# Mutating a nanobody against a Streptomyces 4-coumarate:CoA ligase

The target is 4-coumarate:CoA ligase from Streptomyces, an enzyme that joins 4-coumarate to coenzyme A. The sequence used may represent a single domain.

Target sequence: MAGRTPTNIRGIVPADLEALLLGHHAIADAAVIGVPDPDGNEVPKAFVVRQRGAHLTEDEVIAYVASQVAPYKKVRRVEFLDSVPRAATGKILRRELRARERSSTPR

Starting nanobody (VHH, 122 residues): QVQLQESGGGSVQPGGSLTLSCAASGYSFRSLALGWFRQAPGKENEGVAAINSIGGGTTYADSVKGRFTISRDNAKDTVYLRMNSLKPEDTAIYYCASYDVDRSTSTQRRYWGQGTQVTVSS

Computed backbone of the complex, before any changes:
Amino acid sequence: MAGRTPTNIRGIVPADLEALLLGHHAIADAAVIGVPDPDGNEVPKAFVVRQRGAHLTEDEVIAYVASQVAPYKKVRRVEFLDSVPRAATGKILRRELRARERSSTPR
Amino acid sequence: QVQLQESGGGSVQPGGSLTLSCAASGYSFRSLALGWFRQAPGKENEGVAAINSIGGGTTYADSVKGRFTISRDNAKDTVYLRMNSLKPEDTAIYYCASYDVDRSTSTQRRYWGQGTQVTVSS
């Protein structure tokens, strides 16, 4: 089940959250994927590129989203990147973000 | 494609007020997130204020909170930045920007205006 319909179904949830994130003065780019929480539920994680010189914390991003969406759409985790991986068409390469999540398994 | 045209810049004394306008044309205005950015001489470009397309929520840089107000008028396809209690540190070129996200591909599109000068000096 999880592999068939996850966060990339039609892009409905990720695209809405991505649009919301881009409406923040300190965010230059954003991508959202679903990740499992400790209980196994799928929750949104945001990958955020800050505007240059901006000070923006994970907690501030989470609070910004939480104030504007229904509880199930809340972003639960945030990671800051220098850039969002995109194809030449501009499409977010979600597979690379998922691979990044797997590579967080440390050495 | 979206075209943005700023207006309302000028020179004012400290403590003065200005209202910047940004007229958008082309794309559906209601689906756009909109923001104001500024670049002072010798400084990095900074986000000043933004208003999202969902519920009209606003955010402000700490340096302008309480003094600047962003708003949008969907009937006129225009976003405004009302600037009160202006300080010399607010002197900059102010840029309007808009963003949308293609829901099917998550492709981001960004549009920028040409900029309008705001000068605050005694």

Numbering runs sequentially along each chain. The site covers the target helix bearing Asp16, Ala19, Leu20, Leu22 and Gly23, the His24–His25 loop and the strand at Ala28. It extends to target Gln51, helical Tyr64 and Gln68, and the stretch from Arg86 to Arg94. Of the nanobody's binding loops, CDR2 meets the histidine end of the site, while CDR3 reaches target Asp16, Ala28 and the Arg86 region.

All structures and shifts in binding here are computed, and none has been checked by measurement. Each mutant is made from, and compared with, the running best, initially the starting nanobody.

## Arg103→Glu/Ser106→Thr

The Arg103→Glu/Ser106→Thr pair seems to hurt predicted binding. In CDR3, Arg103 gives up its salt bridge to target Asp16, and glutamate only grazes target Met1 and Ala2. Thr106 loses serine's hydrogen bond to target Arg94. Repulsion between the acids is plausible, but either change could be responsible.

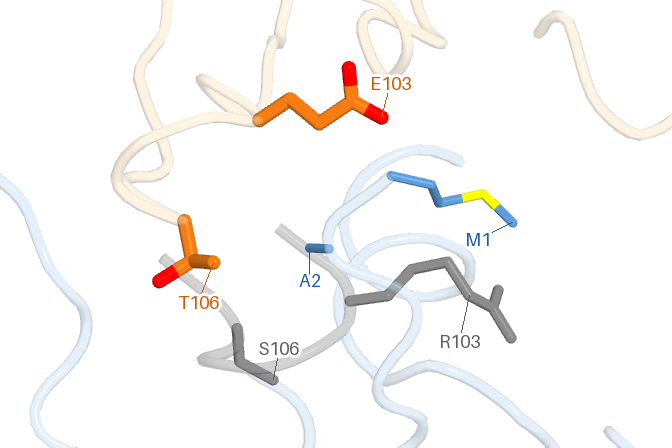
Arg103→Glu/Ser106→Thr near target Met1 and Ala2, with the old binder laid onto the new pose, old side chains gray, new ones orange and target residues blue. Dashes in these pictures mark polar contacts in a single prediction; the discussion ignores those that don't recur across predictions.

## Asn52→Ser/Arg110→Tyr

Under Asn52→Ser/Arg110→Tyr, predicted affinity drops sharply. In the running best, Asn52 of CDR2 rests on target Leu20 and Gly23 and hydrogen-bonds to Tyr64 and Gln68, while Arg110 of CDR3 bonds to the target's Ala28 backbone. The mutant cannot be placed reliably, so the loss of these bonds is only an inference.

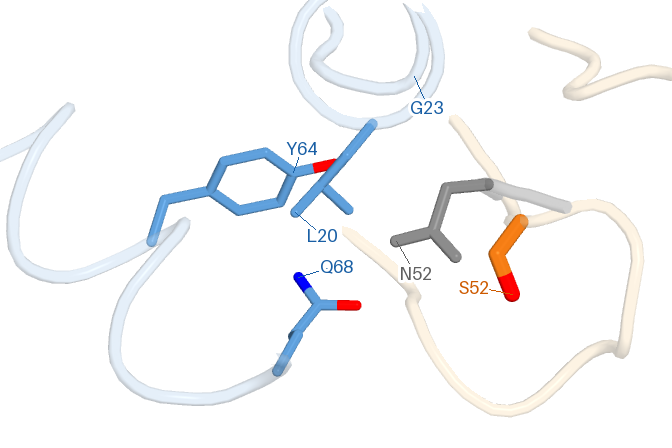
Asn52→Ser laid onto the earlier pose, with target Leu20, Gly23, Tyr64 and Gln68.

## Tyr99→Ile

My guess from the prediction is that Tyr99→Ile weakens binding. This CDR3 tyrosine only brushes target Leu22 and Gln51, whereas isoleucine packs against Leu22. That looks like a sensible hydrophobic pairing, so the contacts do not explain the loss.

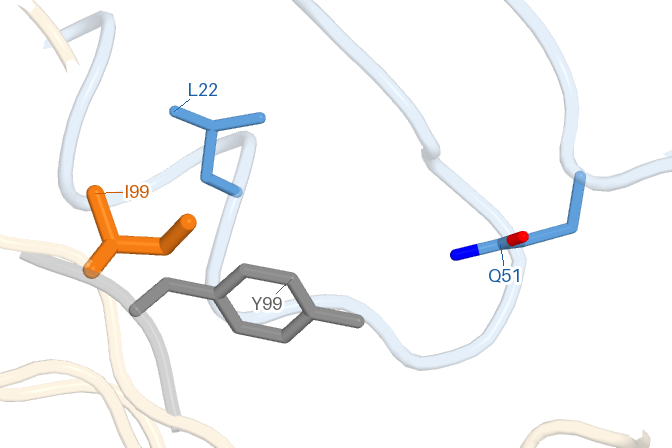
Tyr99→Ile beside target Leu22 and Gln51.

## Gln108→Arg

Modelling Gln108→Arg suggests better binding to the target. Glutamine at this CDR3 position lies against target Arg86. Arginine packs against target Leu22 and Asp29, hydrogen-bonds to the Ala28 backbone and forms a salt bridge with Asp29. These gains apparently outweigh the nearby positive charge of target Arg86, and the mutant becomes the running best.

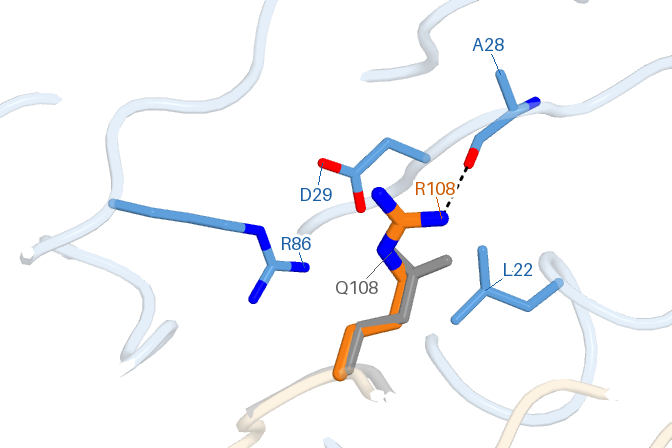
Gln108→Arg among target Leu22, Ala28, Asp29 and Arg86.

## Gly56→Ser

Gly56→Ser appears highly detrimental to predicted binding. Neither residue at this CDR2 position keeps a lasting contact with the target. Elsewhere, binder Asn52 loses its contacts with target Gly23 and Tyr64, and binder Phe37 leaves target Gln51. Glycine may allow a loop shape that serine strains.

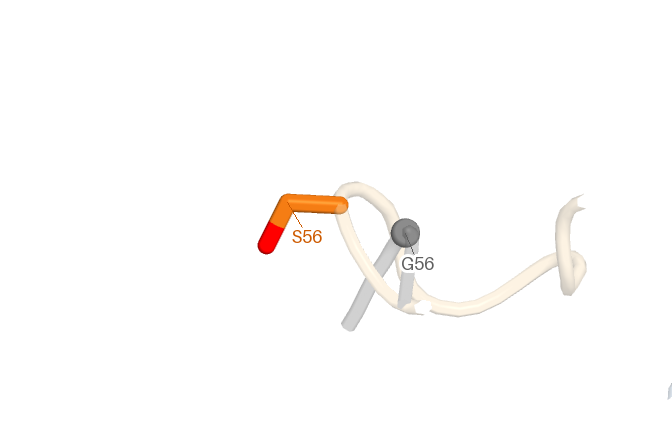
Gly56→Ser, with the old binder laid onto the new pose and no target residue close enough to draw.

## Gly55→Ser

The Gly55→Ser change seems to hurt modelled binding badly. Gly55 only skims target Gln68, yet the mutant has no dependable pose. Direct contacts explain little, and this part of CDR2 may also need glycine's backbone freedom.

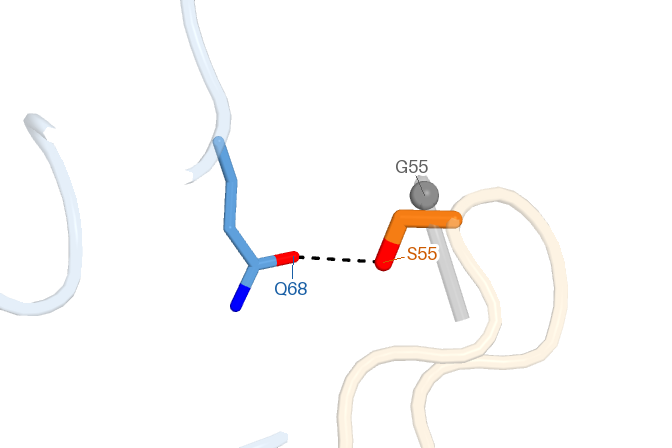
Gly55→Ser near target Gln68.

## Arg108→Tyr

Under Arg108→Tyr, computed affinity goes down. Tyrosine hydrogen-bonds to target Glu18 and lies against Glu18, Leu22, Arg86 and Ile92, but the Asp29 salt bridge and Ala28 backbone bond disappear. Aromatic packing seems a poor substitute for a positive charge that reaches the target strand.

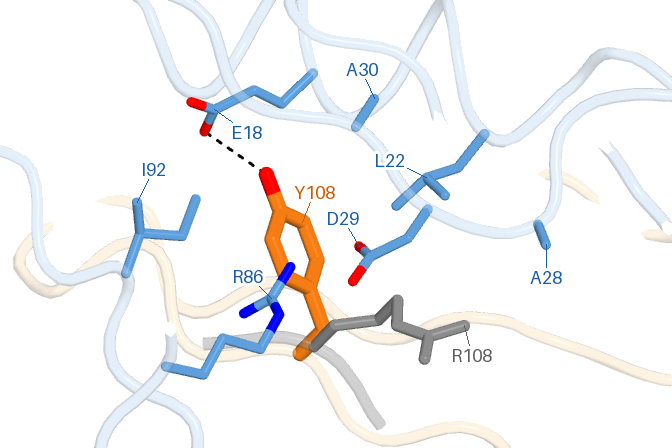
Arg108→Tyr among target Glu18, Leu22, Ala28, Asp29, Arg86 and Ile92.

## Arg108→Met/Arg110→Tyr

My reading of the prediction is that Arg108→Met/Arg110→Tyr greatly weakens binding. Both arginines bond to the target's Ala28 backbone in the running best, and Arg108 also pairs with target Asp29. No trustworthy pose emerges without them. Neutral replacements probably release CDR3 from the strand, though their separate effects are unknown.

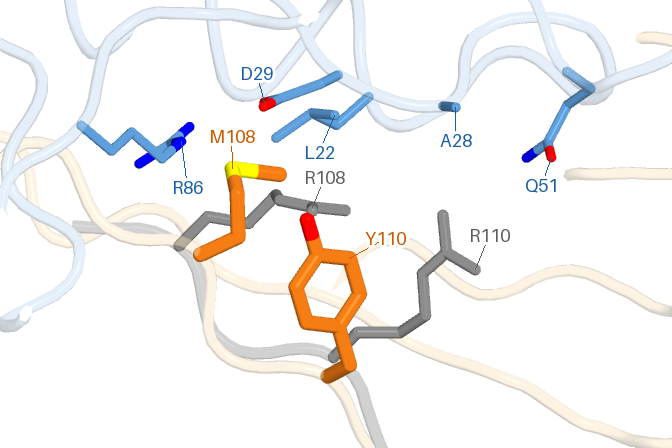
Arg108→Met/Arg110→Tyr laid onto the earlier pose, with target Leu22, Ala28, Asp29, Gln51 and Arg86.

## Ser106→Asn/Thr107→Ser

Modelling Ser106→Asn/Thr107→Ser suggests poorer binding. Ser106 hydrogen-bonds to target Glu18 and Arg94, touches Ile92 and bonds through its backbone to Arg86; asparagine merely grazes the target's Thr89–Lys91 loop. Ser107, lacking threonine's methyl group, loses the packing against target Gly90. A new salt bridge from binder Arg108 to target Glu18 apparently fails to compensate.

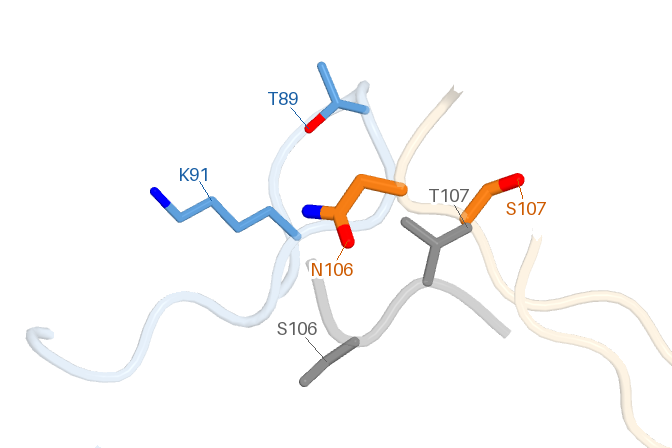
Ser106→Asn/Thr107→Ser near target Thr89 and Lys91, with the old binder laid onto the new pose.

## Thr59→Ile

Thr59→Ile appears severely detrimental to computed binding. Thr59 in CDR2 nestles against target His24, His25 and Tyr64 and hydrogen-bonds to both the backbone and side chain of His25. The mutant has no reliable placement. Isoleucine is bulkier and lacks the hydroxyl, which probably matters in this polar spot.

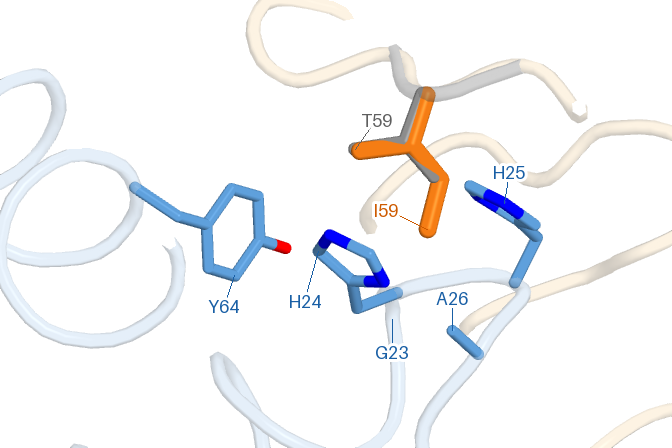
Thr59→Ile laid onto the earlier pose, with target Gly23, His24, His25, Ala26 and Tyr64.

## Ala33→Asn/Arg103→Trp

The Ala33→Asn/Arg103→Trp pair seems to hurt predicted binding greatly. Ala33 in CDR1 lightly touches target Ala19, Leu22 and Gly23, while binder Arg103 rests on target Ala15 and pairs with Asp16. Crowding against the helix or losing the salt bridge could each contribute, but the mutant's pose is too uncertain to tell.

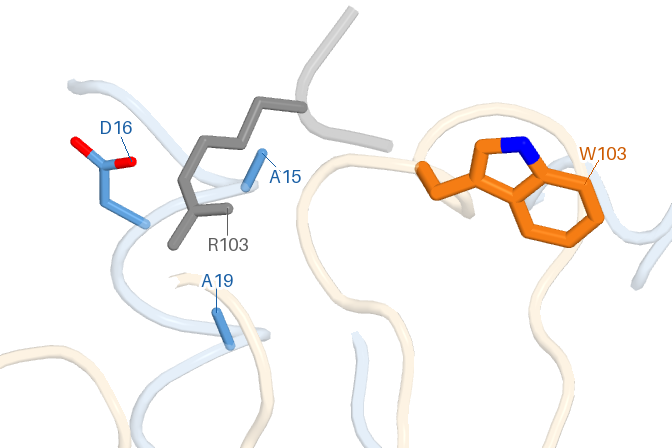
Arg103→Trp laid onto the earlier pose, with target Ala15, Asp16 and Ala19.

## Asn52→Gln/Arg110→Met

Under Asn52→Gln/Arg110→Met, expected affinity falls steeply. Gln52 retains contact with target Leu20 and Tyr64 and adds bonds to the Leu20 and Gly23 backbones. However, binder Ala50 and Ile54 lose their packing against target His24 and Leu20, respectively, and Met110 drops the bond to target Ala28. The longer amide may displace CDR2, or the missing arginine may dominate.

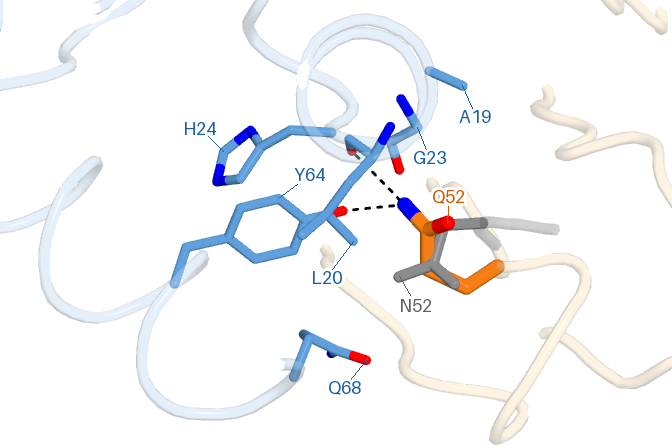
Asn52→Gln among target Ala19, Leu20, Gly23, His24, Tyr64 and Gln68.

## Ile51→Leu/Ile54→Trp

My guess from the model is that Ile51→Leu/Ile54→Trp leaves binding about unchanged. Either residue at binder position 51 hardly reaches target Gly23. Trp54 keeps isoleucine's contact with target Leu20, adds packing against Asp16 and Val69, and bonds to the Asp16 backbone. The extra contacts bring no evident benefit, so neither change is kept.

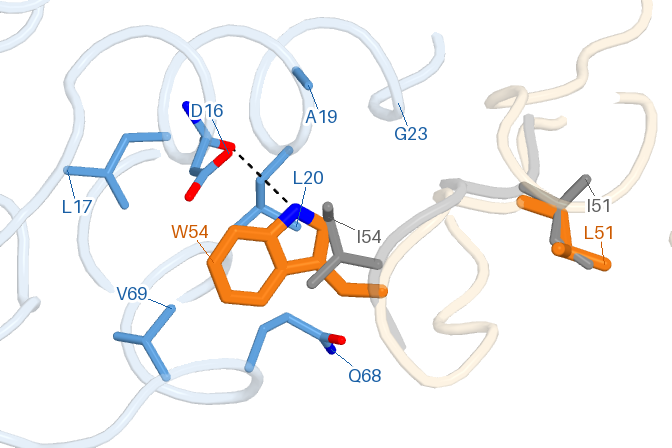
Ile51→Leu/Ile54→Trp with target residues including Asp16, Leu20, Gly23 and Val69.

## Ala50→Thr/Arg103→Lys

Modelling Ala50→Thr/Arg103→Lys suggests much poorer binding. Ala50 in CDR2 fits against target His24 and His25, where a branched side chain may lack room. Lysine keeps the charge of binder Arg103 but may not reproduce its geometry at target Ala15 and Asp16. Without a convincing pose, both explanations remain tentative.

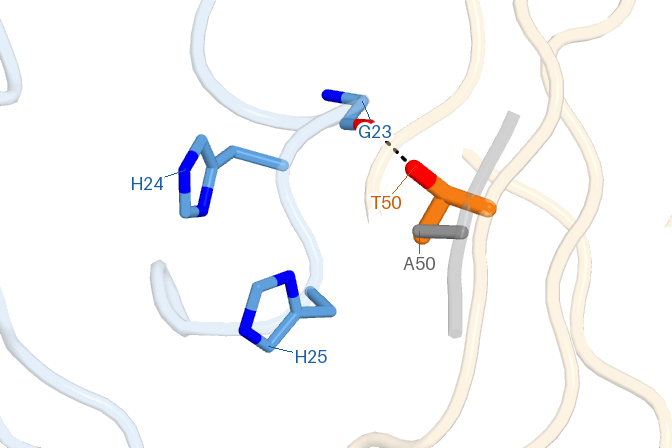
Ala50→Thr beside target Gly23, His24 and His25.

## Arg103→Tyr/Thr107→Ser

Arg103→Tyr/Thr107→Ser appears strongly detrimental to predicted binding. Tyr103 loses the salt bridge to target Asp16 and scarcely reaches Ala15. Ser107 only brushes target Thr89 and Gly90, and binder Ser106 loses its bond to target Glu18. Every replacement of Arg103 so far accompanies a loss, though always alongside a second change.

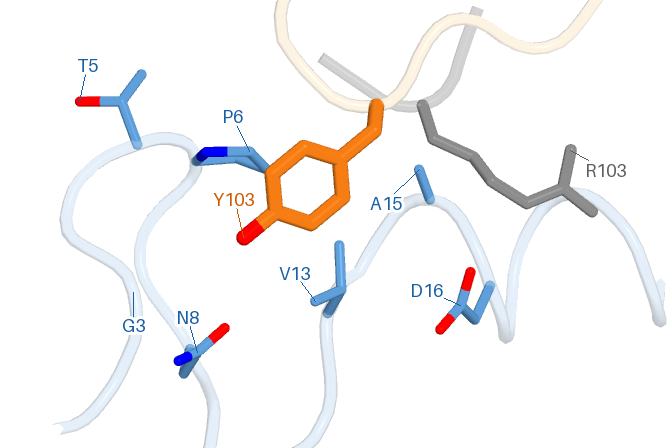
Arg103→Tyr with target residues including Val13, Ala15 and Asp16.

## Thr107→Ile

The Thr107→Ile change seems to help predicted binding. Isoleucine keeps threonine's packing against target Gly90 and extends it to Lys91. Binder Val101 also gains contact with target Ala15, and binder Arg103 with target Val13. A larger nonpolar side chain may cover this loop better, consistent with serine's weaker contacts here. Ile107 joins Arg108 in the running best.

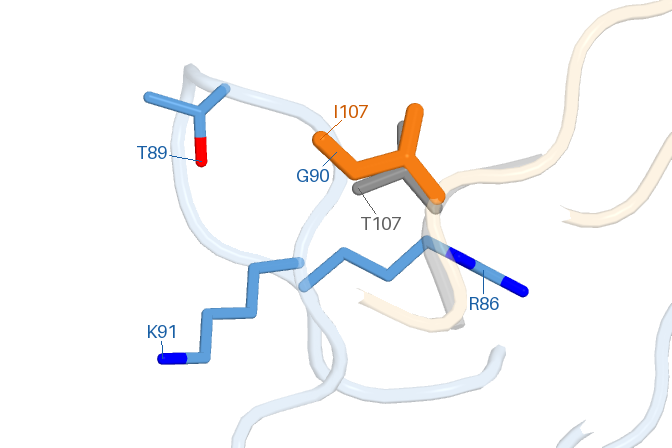
Thr107→Ile beside target Arg86, Thr89, Gly90 and Lys91.

## Tyr99→Val/Ser106→Gly

Under Tyr99→Val/Ser106→Gly, predicted affinity goes up. Tyr99 by now packs against target Leu22, and valine does the same. Gly106 keeps the backbone bond to target Arg86 but gives up serine's contacts with target Glu18, Ile92 and Arg94. The contacts do not account for the gain. Glycine might let CDR3 settle more easily, but neither change is tested alone. Both enter the running best.

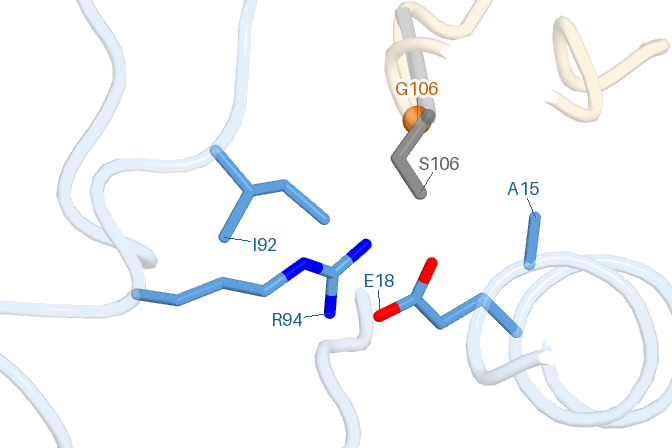
Ser106→Gly with target Ala15, Glu18, Ile92 and Arg94.

## Gly57→Ala/Asp102→Tyr

I expect from the model that Gly57→Ala/Asp102→Tyr weakens binding severely. Ala57 packs against target Gln68 in place of glycine's backbone hydrogen bond, while either residue at binder position 102 only grazes target Ala15. Disturbance of the glycine-rich CDR2 turn is plausible, but an effect of Tyr102 cannot be excluded. Neither change is kept.

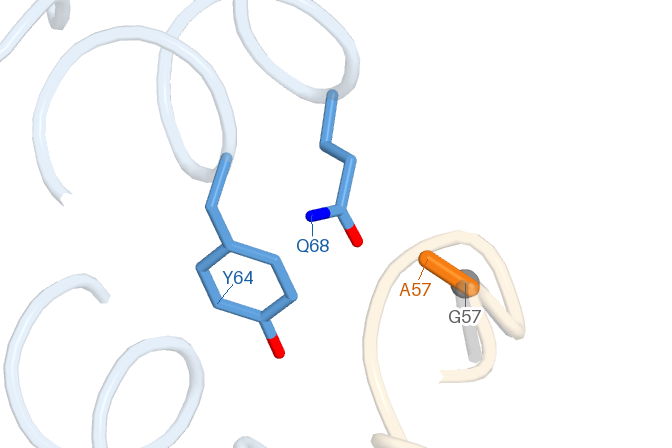
Gly57→Ala beside target Tyr64 and Gln68.

## Tyr99→Val/Ser106→Gly/Thr107→Ile/Gln108→Arg

The overall best carries these four changes, all in CDR3. It is predicted to bind far better than the starting nanobody, and its interface is modelled with confidence.

Final sequence: QVQLQESGGGSVQPGGSLTLSCAASGYSFRSLALGWFRQAPGKENEGVAAINSIGGGTTYADSVKGRFTISRDNAKDTVYLRMNSLKPEDTAIYYCASVDVDRSTGIRRRYWGQGTQVTVSS

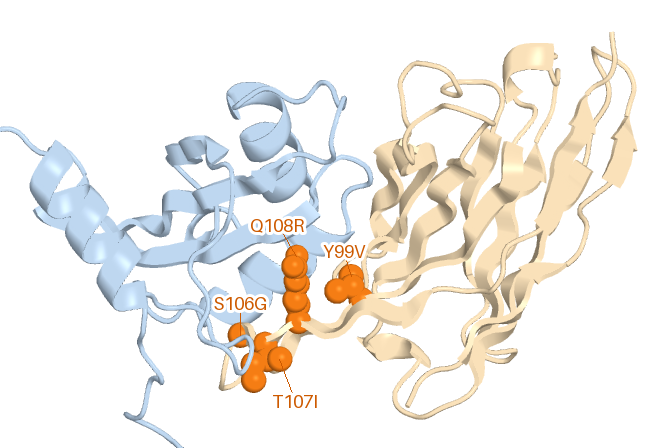
The whole final complex, with the target pale blue, the binder pale orange and side chains that differ from the start as orange spheres.

## What this target wants from a binder

The predictions favor keeping CDR2 compact. Small Ala50 and hydroxyl-bearing Thr59 meet the target's His24–His25 loop, the Asn52 amide bonds to target Tyr64 and Gln68, and a hydrophobic residue at binder position 54 covers target Leu20. The framework adds Phe37 against target Gln51, a salt bridge from Glu44 to target Arg52, and backbone bonds from Tyr60 and Ala61 to target His25, although no mutant tests these positions.

In CDR3, they favor arginine at 108 for target Asp29 and the Ala28 backbone, and nonpolar isoleucine at 107 for target Gly90 and Lys91, each supported by a single change. Evidence from paired changes supports keeping Arg103 opposite target Asp16 and Arg110 at target Ala28. Val99 and Gly106 are favored together, though isoleucine alone at 99 is not.

The predictions argue against replacing these arginines, swapping Thr59 for a nonpolar residue, or adding side chains at binder Gly55, Gly56 and possibly Gly57. Extra contacts alone are a poor guide: what the modelled interface seems to reward is well-placed charge, preserved hydrogen bonds and loops free to take the shape they need.